# Mutating a nanobody against proteasome assembly chaperone 3

The target is proteasome assembly chaperone 3 from a Candidatus Bathyarchaeota archaeon.

Target sequence: MSFLERTQEYKGVLFHLRLLTLENAVIAFFYEGEMKLGTLAVSMPMSVEESVSRSSVLLGGRYMVASRILSERLSAHYRKMSLVSFHSTHPEAEALRIYTGILNDLIQSSN

Starting nanobody, numbered sequentially along the chain: EVQLVESGGGLVKPGGSLRLSCAASGFTVRGNFLFWFRQAPGKEREFVSAILTPELIEYADSVKGRFTISRDNAKNSLYLQMNSLRAEDTAVYYCVTVLPRGGRPELYWGQGTLVTVSS

Structure prediction before any mutation:
């Protein structure tokens, strides 16, 4: 069992993604510098019922929206429950844009 | 019915040890994400430790090297061995899991067990 990893540098800061696919789940860590747990979100794959919320925040904080967005994207792509840990020192919108780019690059290169 | 019941909290002097237990019922601990969280009086809940897979175990920086999380699938239980305890470890400790329910992740929290580290 091994992580898929991506690191990108922006303005002297390393932005990391570590992703692990399991039989029944996908786990992703988004972090800067040392790996730390941050905002924790969990999502289920998209259901046919459009009105049903499919994500929950297990540990909140400043990055609830980013965490929900990334966890929902992961669960939809892998068709599994996703767990996201999101830790950043940047404004949420900026961090989300950077990490979305990293995730997209990782997903495309893993096909 | 899903339940998580913590035990093993108590009063201990700095440098001492405690072992917390979490008995699970209504689901199996095997194959599920398992967490310890804690909350000190007047503070936000904080992450302590998790078993995400048998090979992926995480700790908060503040407890690394002092705390050990473990699981016993036969007893359907989760444990937290706490060594070299410090005053800042004083908190209510919660056992937590997440389970899929009707297309949404549902969080299950135990009632908590109080750990007090004091001279």
């Amino acid at each position: 069992m091994s992580f898929l990893e991506r690191t990108q540098e922006y303005k002297g800061v390393l932005f990391h993604l570590r992703l692990l696919t399991l039989e029944n789940a996908v786990i992703a860590f988004f972090y800067e510098g040392e790996m730390k747990l941050g905002t924790l979100a969990v999502s289920m794959p998209m259901s046919v019922e459009e009105s049903v919320s499919r994500s929950s925040v297990l540990l909140g904080g400043r990055y609830m929206v980013a965490s929900r967005i990334l966890s929902e994207r992961l669960s939809a792509h892998y068709r599994k429950m996703s767990l996201v840990s999101f830790h950043s020192t940047h404004p949420e919108a900026e961090a989300l844009r950077i990490y979305t780019g990293i995730l997209n690059d990782l997903i495309q290169s893993s096909n | 019915e899903v339940q998580l019941v913590e035990s093993g909290g108590g009063l201990v002097k700095p440098g001492g040890s405690l072992r917390l237990s979490c008995a699970a019922s209504g689901f199996t601990v095997r194959g599920n994400f398992l967490f310890w969280f804690r909350q000190a009086p007047g503070k936000e809940r904080e992450f302590v430790s998790a078993i995400l897979t048998p090979e992926l175990i995480e700790y908060a920086d503040s407890v690394k090297g002092r705390f050990t999380i473990s699981r016993d699938n036969a007893k359907n239980s989760l444990y937290l061995q706490m060594n070299s305890l410090r005053a800042e470890d004083t908190a209510v400790y919660y056992c937590v899991t997440v389970l899929p329910r009707g297309g949404r992740p549902e969080l299950y929290w135990g009632q908590g067990t109080l750990v007090t580290v004091s001279s």

All structures and binding outcomes here are computational predictions, and none has been measured.

## Trial 1: L52V

The L52V variant is expected to show far weaker binding than its parent, the starting design. In CDR2, L52 rests against the target's I27 and L83, whereas valine yields no reliable model of the complex. Being a carbon shorter and branched nearer the backbone, valine may fail to reach this hydrophobic patch. Leucine stays.

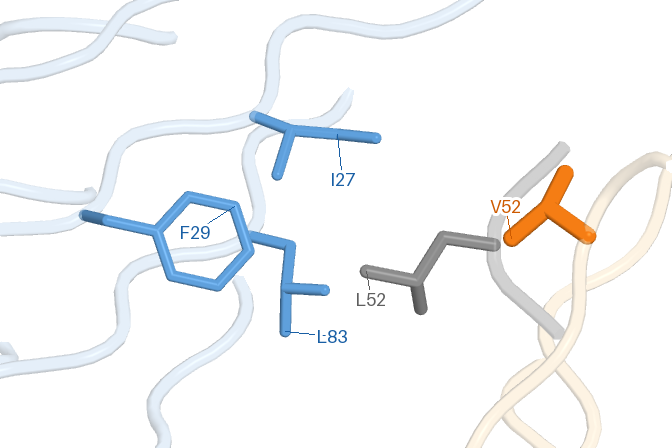
L52V laid onto the parent's pose, with the old side chain gray, the new one orange and target residues I27, F29 and L83 blue. Dashes in these pictures mark polar contacts in a single prediction; the description keeps to bonds found in a majority of the models.

## Trial 2: L107D

L107D leaves the nanobody's predicted hold on the target about as it was. L107, in CDR3, touches the target's L58. Aspartate keeps that contact and adds a hydrogen bond to target S56, while the binder's V98 also reaches L58. The cost of partly desolvating a carboxylate may cancel these gains, and the mutation is not adopted.

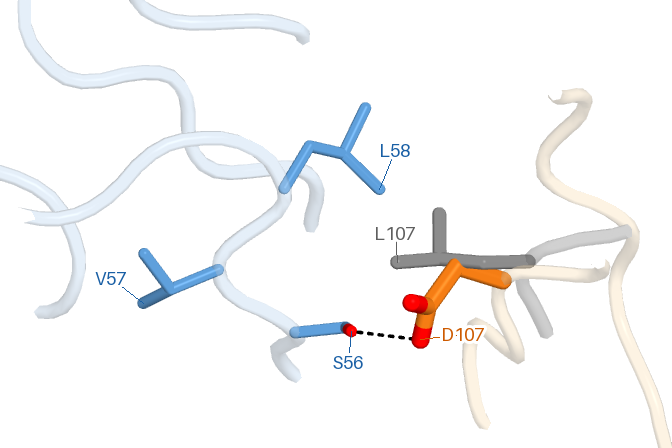
L107D beside target residues S56, V57 and L58.

## Trial 3: T53Y

The T53Y variant is predicted to be a much weaker binder than the parent. T53, in CDR2, lies against the target's M1 and L22, and with tyrosine the nanobody cannot be placed with confidence. A space that suits threonine is probably too tight for an aromatic ring, so T53 remains.

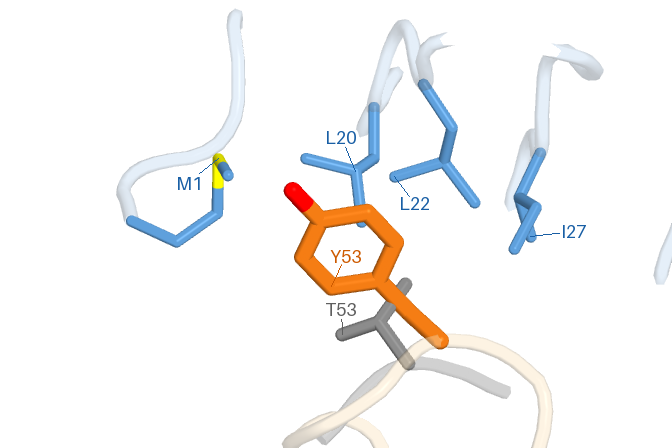
T53Y with target residues M1, L20, L22 and I27.

## Trial 4: V98I

In the model, the V98I variant seems to bind far less strongly than the parent. V98, in CDR3, meets V42 on a target strand, but isoleucine gives no dependable binding mode. The difference is a single methylene, which suggests a snug fit with little room to grow. Valine is retained.

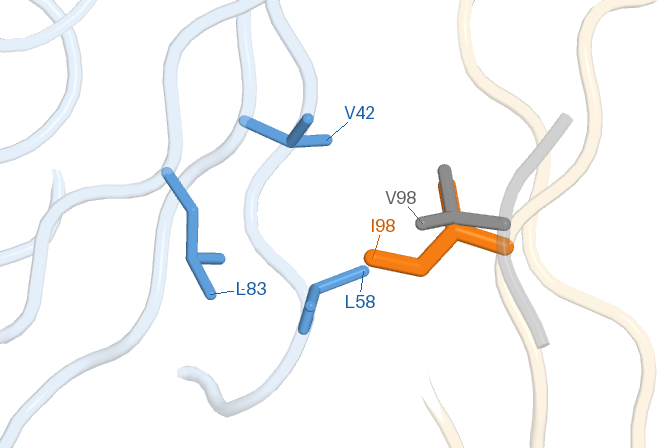
V98I with target residues V42, L58 and L83.

## Trial 5: V96T

The V96T variant is expected to show stronger binding than the parent. Position 96 sits at the base of CDR3, where neither valine nor threonine makes a lasting contact with the target, so contacts do not explain the gain. Trading a methyl for a hydroxyl preserves the shape and might influence how the loop sits. V96T is carried forward as the new parent.

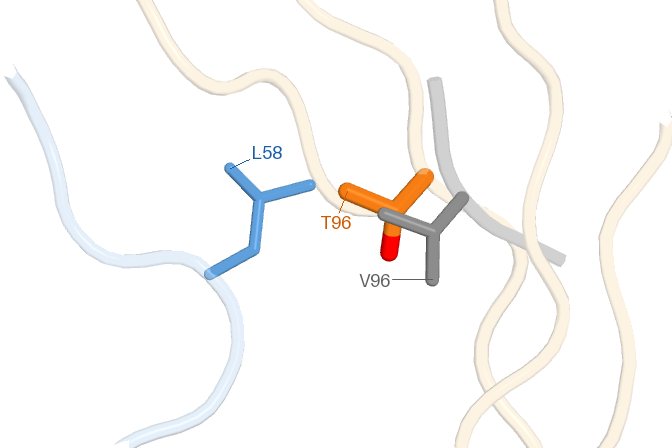
V96T shown with target residue L58.

## Trial 6: V98I

Added to the V96T parent, V98I leaves the modelled hold much looser. Valine's contact with target V42 again gives way to a complex that cannot be reliably modelled. The nearby threonine apparently makes no extra room for isoleucine, and V98 stays.

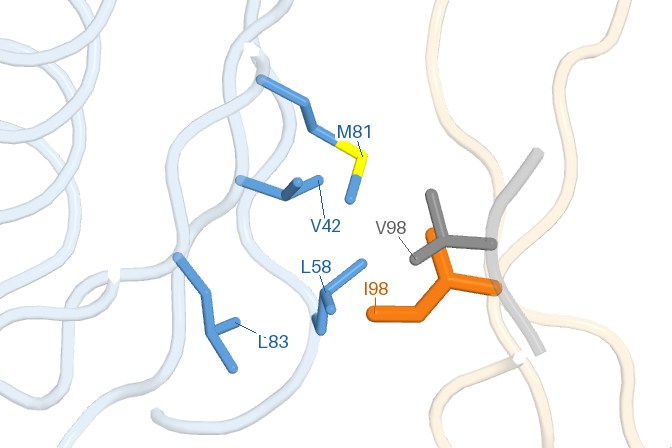
V98I with target residues V42, L58, M81 and L83.

## Trial 7: P100L

The P100L variant is computed to be a far weaker binder than the parent. P100, in CDR3, leans on the target's M44, and the leucine variant finds no convincing position on the target. Leucine is amply hydrophobic, so the likelier loss is proline's compact ring or its restraint on the backbone. The mutation is dropped.

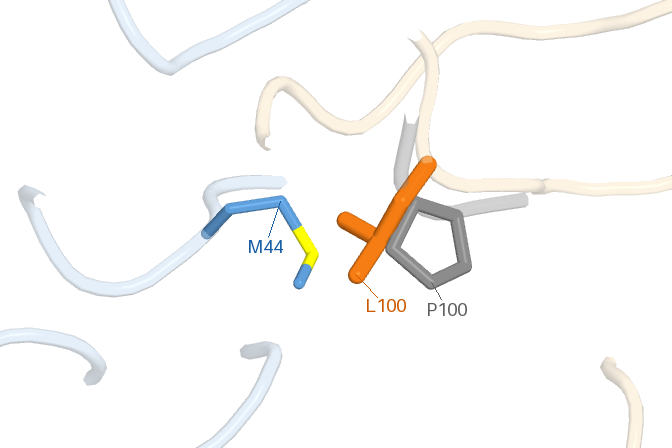
P100L laid onto the parent's pose, with target residue M44.

## Trial 8: P105S

The prediction suggests that the P105S variant binds much less strongly than the parent. In CDR3, P105 touches the target's V42, M44, R54, S55 and S56, and its backbone hydrogen-bonds to S56. With serine there is no trustworthy pose. A small polar residue probably gives up both the ring's packing surface and the rigidity that presents the backbone to the target strand. Proline is kept.

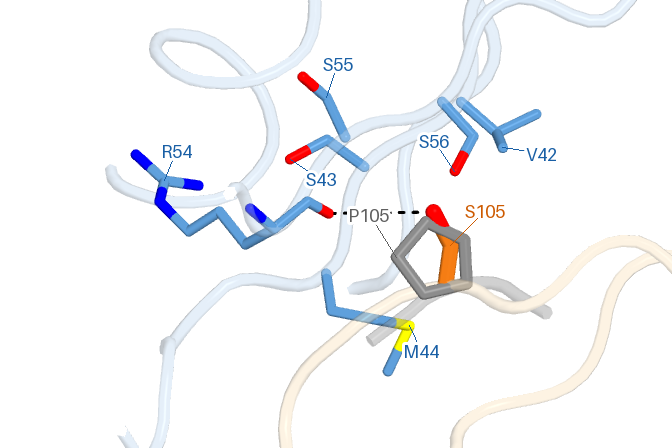
P105S among target residues V42, S43, M44, R54, S55 and S56.

## Trial 9: G103D

The G103D variant is predicted to show stronger binding than the parent. G103, in CDR3, only grazes the target's M44, P45 and R54, whereas aspartate lies against R54 and forms a salt bridge with it. Packing is lost between binder L56 and target I27, and between binder P105 and target S56. The charge pair may account for the gain, though simply replacing a flexible glycine could also steady the loop. The parent becomes V96T+G103D.

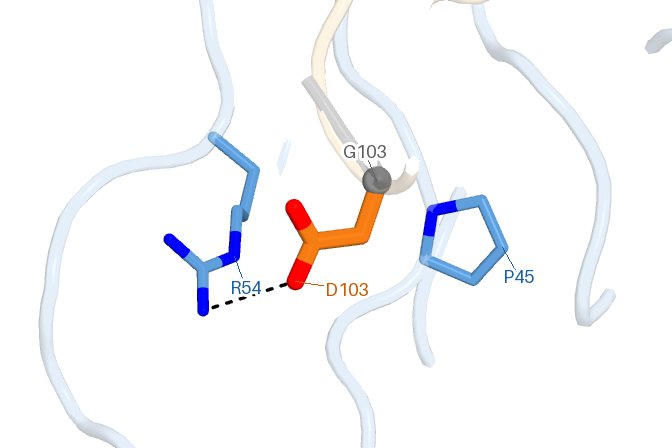
G103D with target residues P45 and R54.

## Trial 10: L107Y

L107Y leaves the predicted grip far looser than the parent's. Here L107 touches target S56 and L58. Tyrosine extends this to V42 and V57 and hydrogen-bonds to the backbone of S56 and L58. The binder's L56, D103 and W109 also pick up target I27, S47 and L58, respectively, but P105 loses target M44 and R54.

The richer set of contacts does not explain so large a drop. One possibility is that accommodating the bulky ring shifts CDR3 and unseats P105. The parent is unchanged.

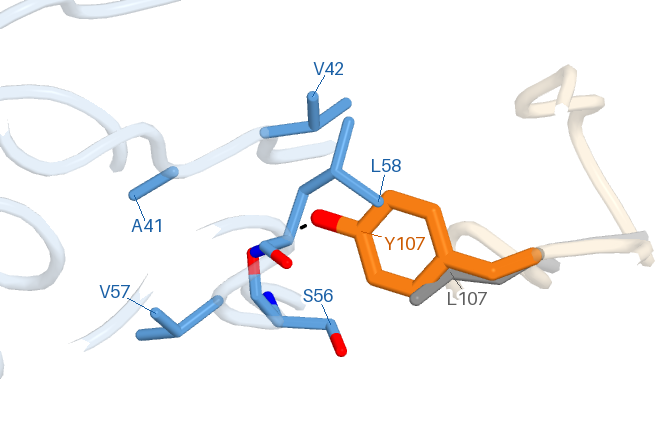
L107Y with target residues A41, V42, S56, V57 and L58.

## Trial 11: L107H

The L107H variant is predicted to be a stronger binder than the parent. Histidine keeps leucine's contact with target L58 and gives up S56. Elsewhere, the binder's L52, L56 and V98 gain target F29, I27 and L58, respectively. Binder P105 loses target M44, and D103 loses both its packing and its salt bridge with target R54.

A polar ring smaller than tyrosine's may let the nanobody settle better onto the hydrophobic strands, enough to outweigh the lost charge pair. The parent is now V96T+G103D+L107H.

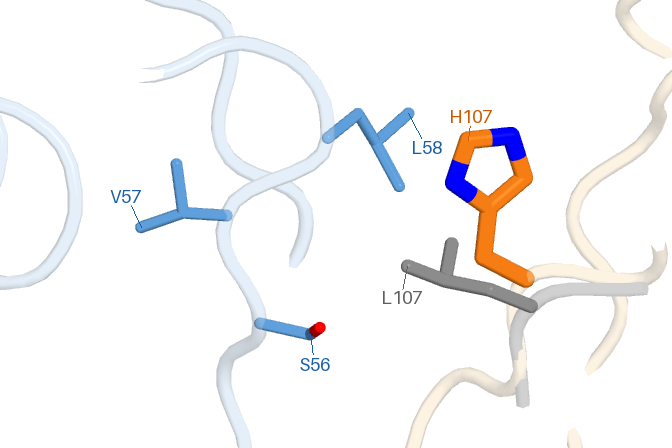
L107H beside target residues S56, V57 and L58.

## Trial 12: D103F

The D103F variant appears, by prediction, to bind about as strongly as the parent. D103 now only skims the target's M44, S47, E49 and R54, while phenylalanine settles against target M46 and V48. Since such different side chains fare alike, charge seems dispensable in this parent, and either residue may serve by being less flexible than glycine. Aspartate stays.

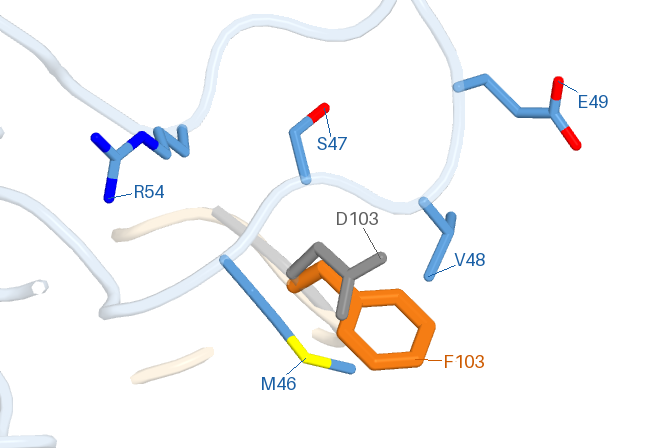
D103F with target residues M46, S47, V48, E49 and R54.

## Trial 13: H107A

The H107A variant is expected to show weaker binding than the parent. Histidine rests on target L58, which alanine hardly reaches. The surroundings also shift: binder F37 and P105 gain target L40 and S43, and binder R45 hydrogen-bonds to the backbone of target L58. Meanwhile, binder G31 loses its backbone hydrogen bond to target N24, and binder F47 and L56 lose target L59 and I27. A methyl group is probably too small to support this part of the interface, and histidine is retained.

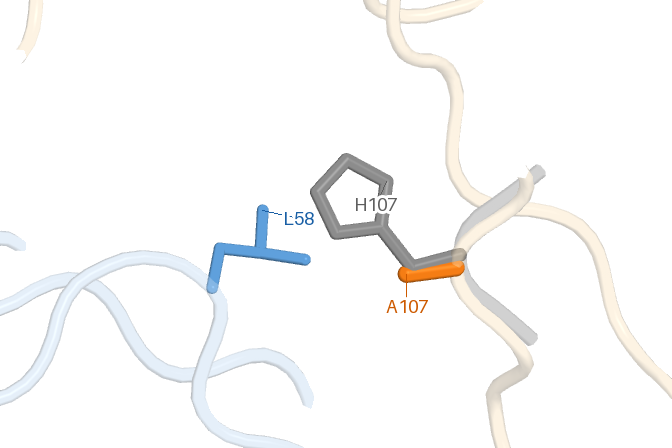
H107A with target residue L58.

## Trial 14: F33I

F33I leaves the computed hold much looser than the parent's. F33, in CDR1, spans the target's I27, M81 and L83, and isoleucine produces no well-defined complex. Hydrophobicity alone seems insufficient, perhaps because covering all three residues takes a broad, flat ring. Phenylalanine remains.

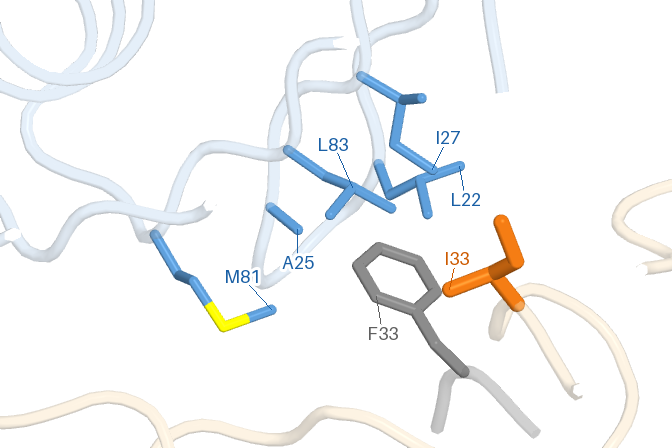
F33I with target residues L22, A25, I27, M81 and L83.

## Trial 15: P100L

On the current parent, the P100L variant is again a far weaker binder in the prediction. P100 now contacts target M81 as well as M44, and leucine once more leaves the docking uncertain. The same result in two backgrounds points to a local need for proline's shape or stiffness, so P100 stays.

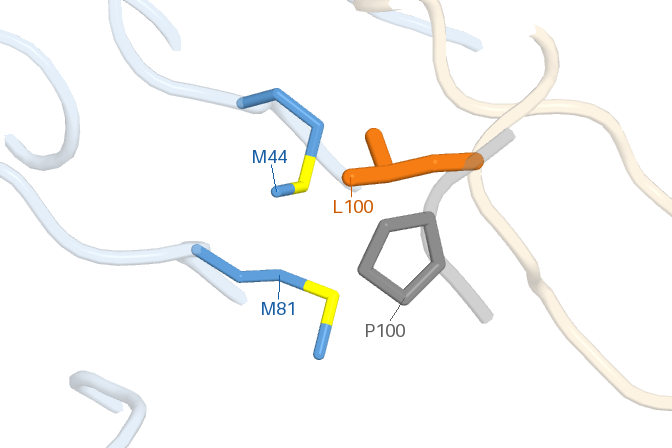
P100L with target residues M44 and M81.

## Trial 16: F33Y

As modelled, the F33Y variant seems to bind far less strongly than the parent. Phenylalanine sits on target I27, M81 and L83, yet adding just a hydroxyl leaves no credible bound arrangement. That group may crowd the patch or be buried without a hydrogen-bond partner. Together with F33I, this suggests a site selective for both shape and nonpolar character. The mutation is not kept.

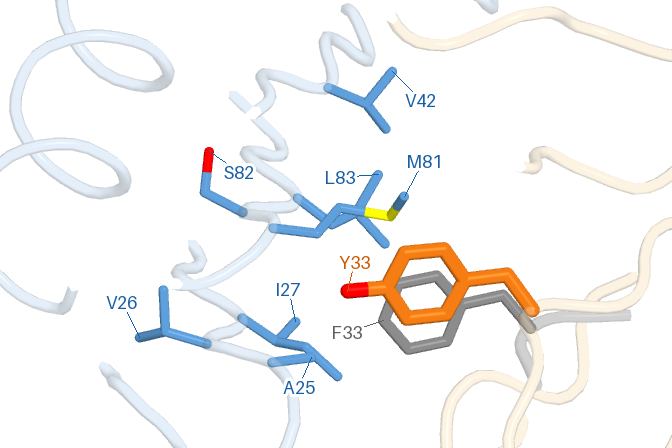
F33Y with surrounding target residues including I27, V42, M81 and L83.

## The final design and what the target favors

The best design is V96T+G103D+L107H, which has a confidently modelled interface and is predicted to bind far better than the starting nanobody.

Final sequence: EVQLVESGGGLVKPGGSLRLSCAASGFTVRGNFLFWFRQAPGKEREFVSAILTPELIEYADSVKGRFTISRDNAKNSLYLQMNSLRAEDTAVYYCTTVLPRGDRPEHYWGQGTLVTVSS

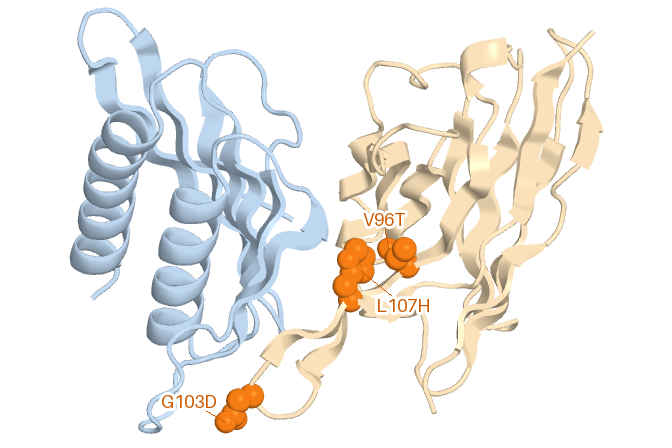
The whole final complex, with the target pale blue, the binder pale orange and the side chains of V96T+G103D+L107H as orange spheres.

The predictions favor a closely fitted, largely nonpolar surface laid across the target's strands and adjoining loops. Binder F33 covers target I27, M81 and L83, with binder L52 alongside on F29 and L83. The compact T53 meets target M1 and L22, and V98 meets target V42 and L58. Proline is preferred at binder positions 100, against target M44 and M81, and 105, against target V42 and S55. The binder's G31, F35, F47, E55, L56 and E58 also make contacts, but their preferences are untested.

The predicted gains all lie in CDR3. Position 107 favors a medium-sized side chain that reaches target L58, with histidine the best of those tried. Position 103 prefers aspartate to glycine, although phenylalanine does about as well once H107 is present. Position 96 prefers threonine to valine, apparently indirectly.

The predictions argue against shortening L52, enlarging T53 or V98, replacing either proline, exchanging F33 for isoleucine or tyrosine, and making position 107 as small as alanine or as large as tyrosine. On this target they favor side chains of the right size and shape over those that merely add contacts.